# Designing a nanobody against a molybdopterin synthase sulfur carrier subunit

The chosen site on the molybdopterin synthase sulfur carrier subunit from Marichromatium posed a problem of mixed chemistry. Nonpolar side chains lay among charged ones, beside a glycine-ended tail, so a binder had to bury greasy surface without stranding polar groups. All structures and binding effects described here were computed, not observed.

Target sequence: MIHVRYFASLRERIGHDEEHIELPAGVDTLGALVTHLSARGAPWREALAATPRLMMARNQTLARAETEISDGDEIGLFPPVTGG

Starting nanobody: EVQLQASGGGFVQPGGSLRLSCAASGSFFSANGHGWFRQAPGKEREFVSAIFNDEGPDSYYADSVKGRFTISRDNSKNTVYLQMNSLRAEDTATYYCAPVNLDPSEYEYRYWGQGTQVTVSS

Predicted starting complex, target first:
Amino acid sequence: MIHVRYFASLRERIGHDEEHIELPAGVDTLGALVTHLSARGAPWREALAATPRLMMARNQTLARAETEISDGDEIGLFPPVTGG
Amino acid sequence: EVQLQASGGGFVQPGGSLRLSCAASGSFFSANGHGWFRQAPGKEREFVSAIFNDEGPDSYYADSVKGRFTISRDNSKNTVYLQMNSLRAEDTATYYCAPVNLDPSEYEYRYWGQGTQVTVSS
Repeated sequence: MIHVRYFASLRERIGHDEEHIELPAGVDTLGALVTHLSARGAPWREALAATPRLMMARNQTLARAETEISDGDEIGLFPPVTGG
Repeated sequence: EVQLQASGGGFVQPGGSLRLSCAASGSFFSANGHGWFRQAPGKEREFVSAIFNDEGPDSYYADSVKGRFTISRDNSKNTVYLQMNSLRAEDTATYYCAPVNLDPSEYEYRYWGQGTQVTVSS
């Protein structure tokens, strides 16, 4: 099971601060996780589509879509820190 | 008008420490997130750290600074801090504080200023 936290405008669009997810088979990277969340439909699909250049973090460290994830991980999702 | 003002930079030897401050004015501190990015001459802007609300593990770091830098916030002072320890030459940059993804129309007011210079050299 992983712990997903949403922040800033992403949190507002999704309407939830956080959730615990049992990882589906085949969801083993951050990119696969985001695809899985988007496949739920509204509001996840719309909220994620509205957040280009989504920031993703694993265990409080900024990470990339290719980063592997496993049970016990904490995932942070948020919009870019503005600067361009 | 500057809405987020970074300060506290300076000249420091490798292994040294500095604490940066980011004072927010008006409605910017009520945003859910603030953070730091940096830019060295000839390089692209680089995410450093972000902090959200004051509960739980709401702080996030670039891999290159994790374990050396600590972000914190003081809501009573509308201020975000970046404690930088074990500084290295590669940390030399201008440091800026910024909100997490505000509406672009709000940027017309130059709201985070010139940043603060951090120089790490022997």

Numbering runs sequentially along each chain, without an antibody scheme, and mutations always refer to the binder. Initially, the binder's F52 and Y60 covered the target's F7 and F78, while its third hypervariable loop, CDR3, met the tail. A script chose the mutations, applying each set to the current lead.

## 1. Mutant A50G/N53S/G56I

With A50G, N53S and G56I in CDR2, predicted binding deteriorated sharply. A50 had only grazed the target's V81 and G56 its R5, while N53 had no stable partner. The mutant could not be placed reliably, and such sparse contacts did not explain why.

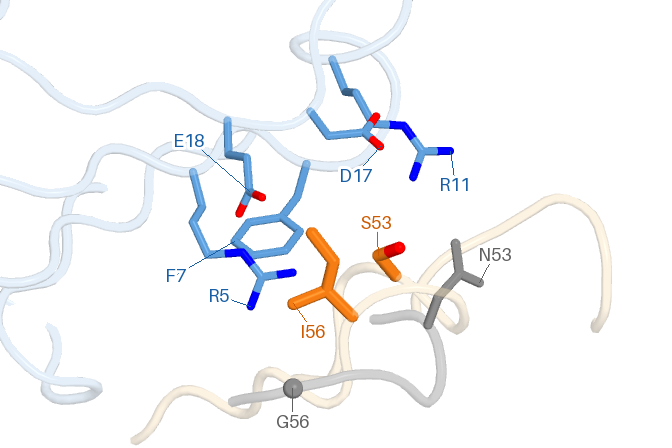
G56I and N53S overlaid on the earlier pose near target R5, F7 and R11, with old side chains gray, new ones orange and target residues blue. In every panel, a dashed line is a polar contact in that particular model; the text counts only contacts that most of the models share.

## 2. Mutant N32V/P57E/V100L

All told, the N32V/P57E/V100L mutant was predicted to bind far more weakly. N32 had hydrogen-bonded to the target's E12, V100 had touched its A8 and P79, and P57 was peripheral. No dependable complex emerged. Valine could not supply the N32 bond, although that loss was not tested alone.

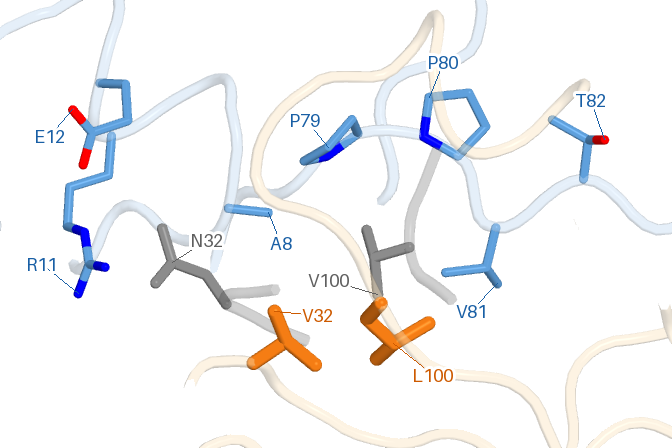
V100L and N32V near target A8, E12 and P79.

## 3. Mutant F52M/G56S/Y107N

Introducing F52M, G56S and Y107N greatly decreased predicted affinity. Two aromatic rings disappeared: F52 from the target's F7 and F78, and Y107 from its T82. Either loss, or the change at marginal G56, could have left the binding mode unresolved.

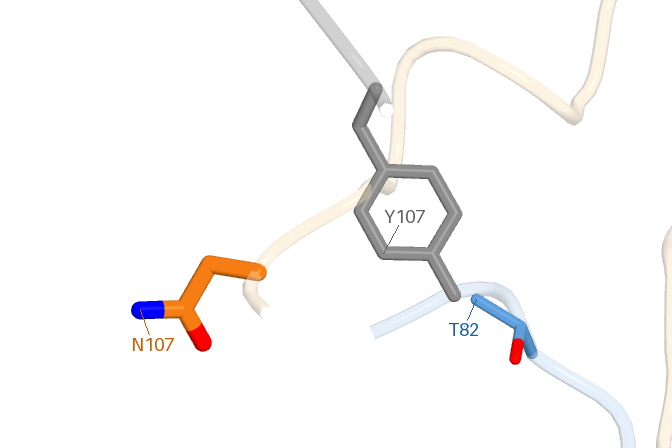
Y107N overlaid on the earlier pose beside target T82.

## 4. Mutant D58Y

For D58Y, the computed verdict was favorable. This CDR2 aspartate had formed a salt bridge with the target's R5. Tyrosine hydrogen-bonded to R5 instead and lay against both R5 and F7, although the binder's V100 lost contact with target A8. Burying surface while retaining a polar bond apparently outweighed the charge pair. This mutant became the current lead.

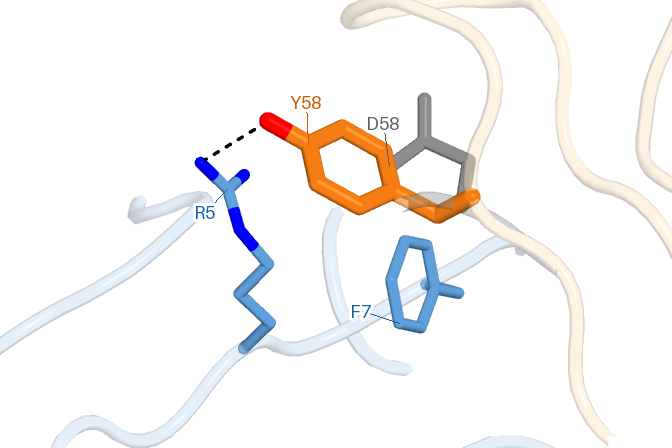
D58Y beside target R5 and F7.

## 5. Mutant S59L

The predicted affinity of S59L came out about even with the current lead. Serine and leucine alike merely brushed the target's Q60, suggesting that extra nonpolar bulk found little to cover. The mutation was not kept.

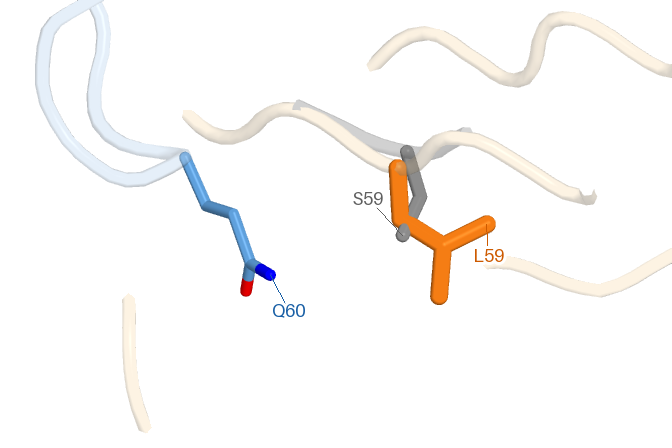
S59L beside target Q60.

## 6. Mutant D54K/Y107W/R110T

Under D54K, Y107W and R110T, modelled binding deteriorated severely, and the nanobody found no convincing position. D54 had paired with the target's R11, so lysine plausibly replaced attraction with repulsion. However, Y107, which lay against target T82, and the unengaged R110 changed simultaneously.

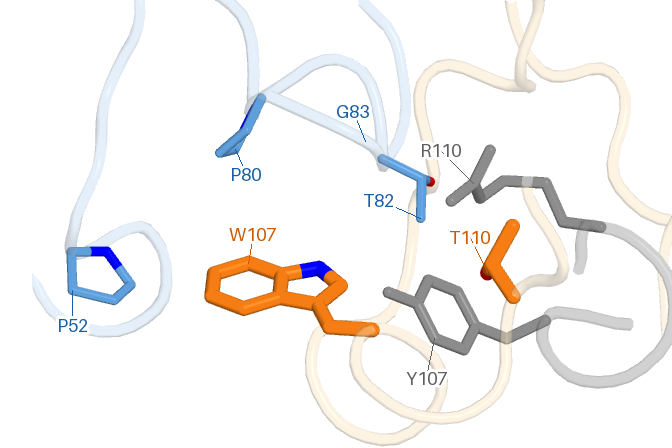
Y107W and R110T overlaid on the earlier pose near target P80, T82 and G83.

## 7. Mutant N32L/F52Q/N101H

Overall, N32L/F52Q/N101H was expected to bind much more weakly. N32 had touched the target's A8, F52 its F7 and F78, and N101 had skimmed its S9, P79 and P80. Polar glutamine seemed a poor partner for phenylalanines, but without a trustworthy complex this remained conjecture.

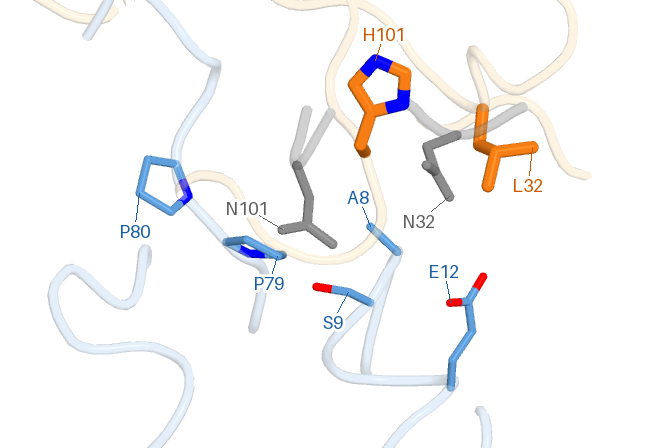
N101H and N32L overlaid on the earlier pose near target A8, S9 and P80.

## 8. Mutant S59P

Introducing S59P lowered predicted affinity steeply. Proline, like serine, made only glancing contact with the target's Q60, so contacts offered no explanation. Since leucine was tolerated, proline's constrained backbone may have disturbed the adjoining binder segment carrying Y58, Y60 and Y61.

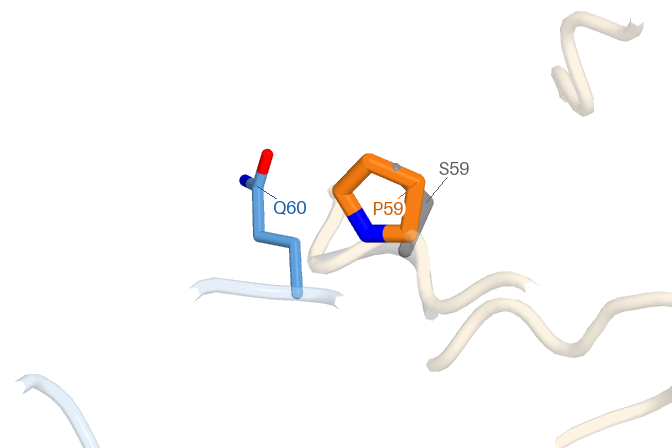
S59P beside target Q60.

## 9. Mutant D54N/Y58G/S59Y

The modelled verdict on D54N, Y58G and S59Y was unfavorable. N54 exchanged the salt bridge to target R11 for contact with F7, while G58 surrendered the hydrogen bond and most contact with target R5 and F7. Y59 settled against the target's Q60 and F52 reached its A8, apparently without compensating.

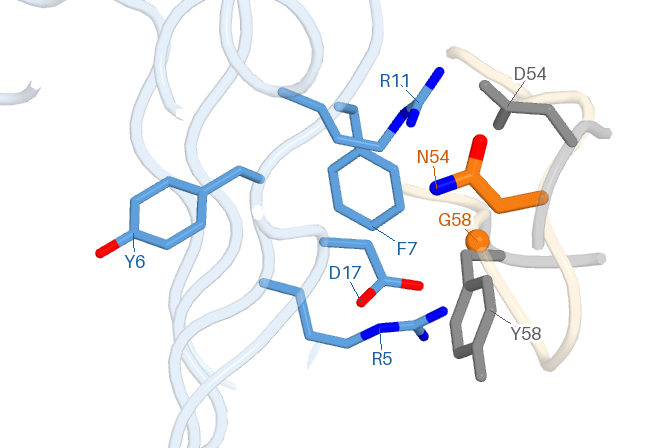
D54N and Y58G near target R5, F7 and R11.

## 10. Mutant F52Y/S59R/R110S

In predicted affinity, F52Y/S59R/R110S fell far behind the current lead, with no credible docking. S59 and R110 had contributed little contact, whereas F52 sat against the target's F7 and F78. An added hydroxyl might have fitted poorly there, though its effect was not isolated.

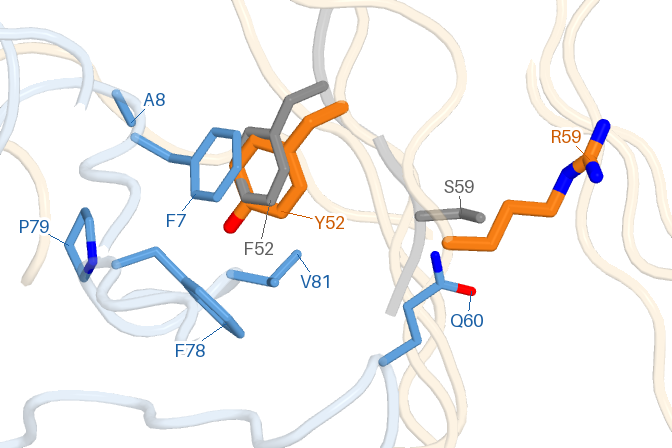
F52Y and S59R near target F7, Q60 and F78.

## 11. Mutant F52L/N101R/L102V

With F52L, N101R and L102V, computed binding again deteriorated sharply, leaving the arrangement uncertain. N101 had been marginal and L102 had lacked a steady partner. Leucine preserved the nonpolar character of position 52 but not its ring, perhaps matching the target's phenylalanines less well.

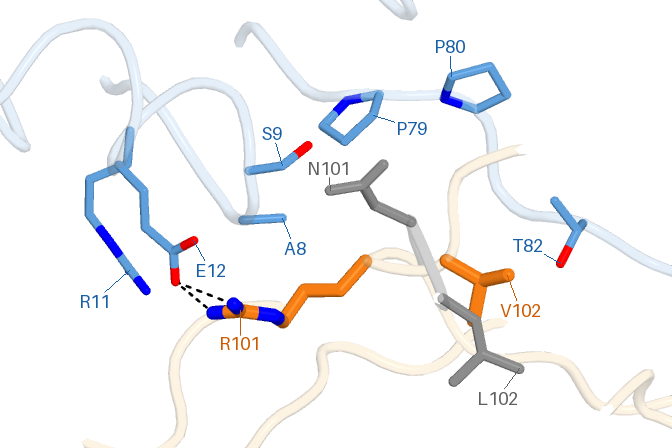
L102V and N101R near target S9, E12 and P80.

## 12. Mutant G35R

On balance, G35R was predicted to bind far more weakly. This CDR1 glycine had scarcely met the target's V81. Arginine contacted V81 and hydrogen-bonded to the target's P79 backbone, but the nanobody shifted. Although W112 gained V81, the binder's N32, F47 and V100 lost target A8, V81 and P79, respectively. The bulky side chain probably lacked room.

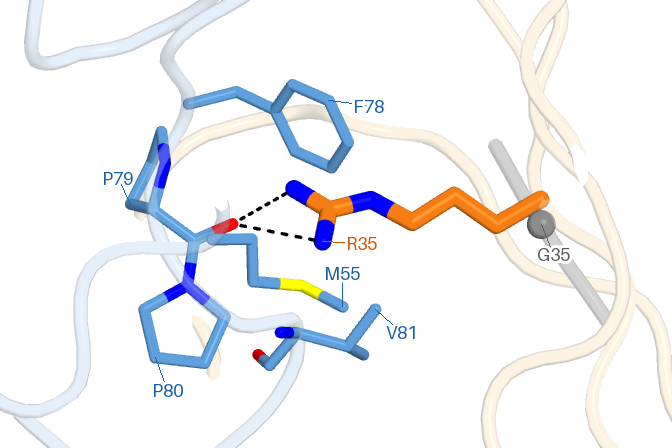
G35R near target F78, P79 and V81.

## 13. Mutant E55Y/V100W/N101L

Introducing E55Y, V100W and N101L increased predicted affinity. E55 had been unengaged, whereas Y55 lay against the target's F7, R11 and D17 and hydrogen-bonded to its Y6 and D17 backbones. W100 retained valine's contacts with target P79 and V81, added A8 and F78, and bonded to the P79 backbone. L101 only grazed target S9, and the binder's F37 replaced F47 against V81.

Both new rings combined burial with hydrogen bonding, a likely benefit, though neither was tested separately. All three mutations entered the current lead.

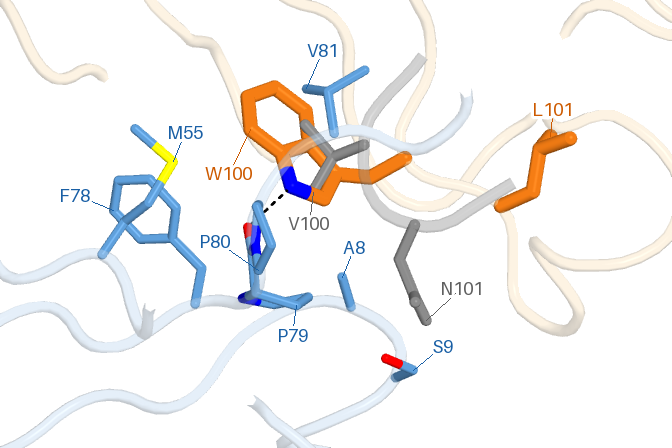
V100W and N101L near target A8, F78, P79 and V81.

## 14. Mutant L102N

For L102N, the computed verdict was neutral. Leucine by now rested against the target's E12, which asparagine hardly reached. That contact seemingly mattered little, and leucine was retained.

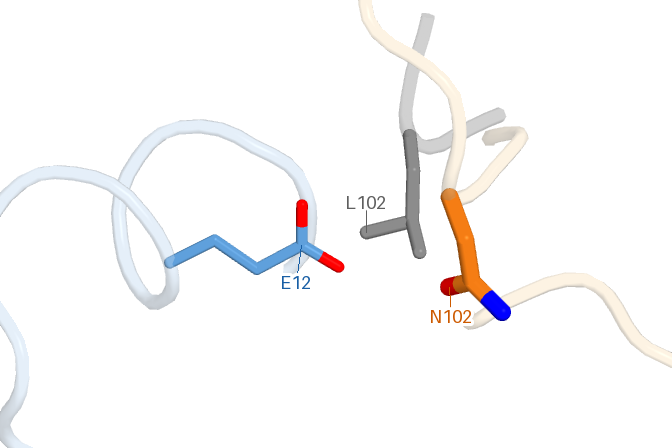
L102N beside target E12.

## 15. Mutant P99L/L102I/R110H

The predicted affinity of P99L/L102I/R110H came out ahead of the current lead. L99 lost proline's faint contact with target V81, but I102 extended from target E12 to A8 and S9. Unlike the unengaged arginine, H110 lay against the target's V81 and T82, hydrogen-bonding to both the backbone and side chain of T82.

Elsewhere, the binder's F47 gained target F78, A98 gained V81, and D54 bonded to the A8 backbone, while W100 lost its packing against P79. A closer grip on the tail may have helped, and all three mutations were carried forward.

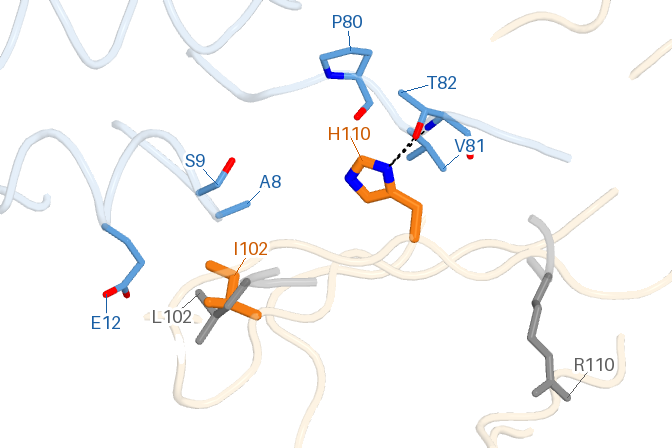
L102I and R110H near target A8, S9, V81 and T82.

## 16. Mutant D54E/Y55Q/E108H

With D54E, Y55Q and E108H, predicted binding deteriorated. E54 lost aspartate's hold on target A8 and R11. Q55 kept the bond to the target's Y6 backbone but lost the D17 bond and R11 contact, while H108 forfeited glutamate's hydrogen bonds to target S9. Despite W100 regaining target P79, contacts with the tail also thinned. The erosion of polar bonds probably explained the decline, and the mutant was discarded.

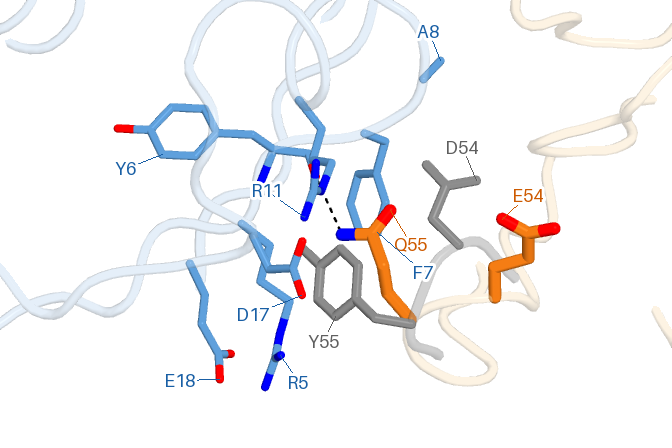
Y55Q and D54E near target Y6, A8, R11 and D17.

## The final design and the target's preferences

The best design was mutant 15, carrying E55Y, D58Y, P99L, V100W, N101L, L102I and R110H. It had a confidently modelled interface and was predicted to bind far better than the starting nanobody.

Final sequence: EVQLQASGGGFVQPGGSLRLSCAASGSFFSANGHGWFRQAPGKEREFVSAIFNDYGPYSYYADSVKGRFTISRDNSKNTVYLQMNSLRAEDTATYYCALWLIDPSEYEYHYWGQGTQVTVSS

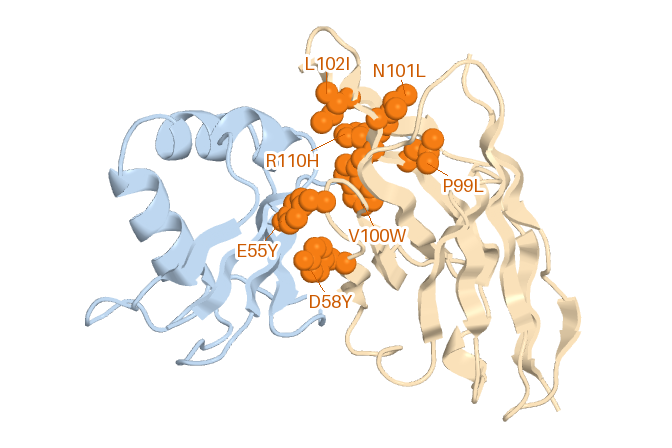
The final complex, with the target pale blue, the binder pale orange and side chains differing from the start as orange spheres.

The predictions favored aromatic cover of the target's F7 and F78, supplied by the binder's F47, F52, Y55, Y58, Y60 and W100. Rings that also hydrogen-bonded featured in every improvement, although only Y58 was tested alone. Around this core, the binder's D54 and E108 provided acidic partners for the target's A8–R11 stretch, Y61 paired with its Q60 and L62 backbones, and H110 and W112 held its tail.

Binder position 102 tolerated either a polar or a nonpolar side chain, and position 59 accepted leucine. The predictions argued against proline at 59 and arginine in place of the small G35. Replacing F52 or D54 also appeared risky, although every such mutant carried other mutations.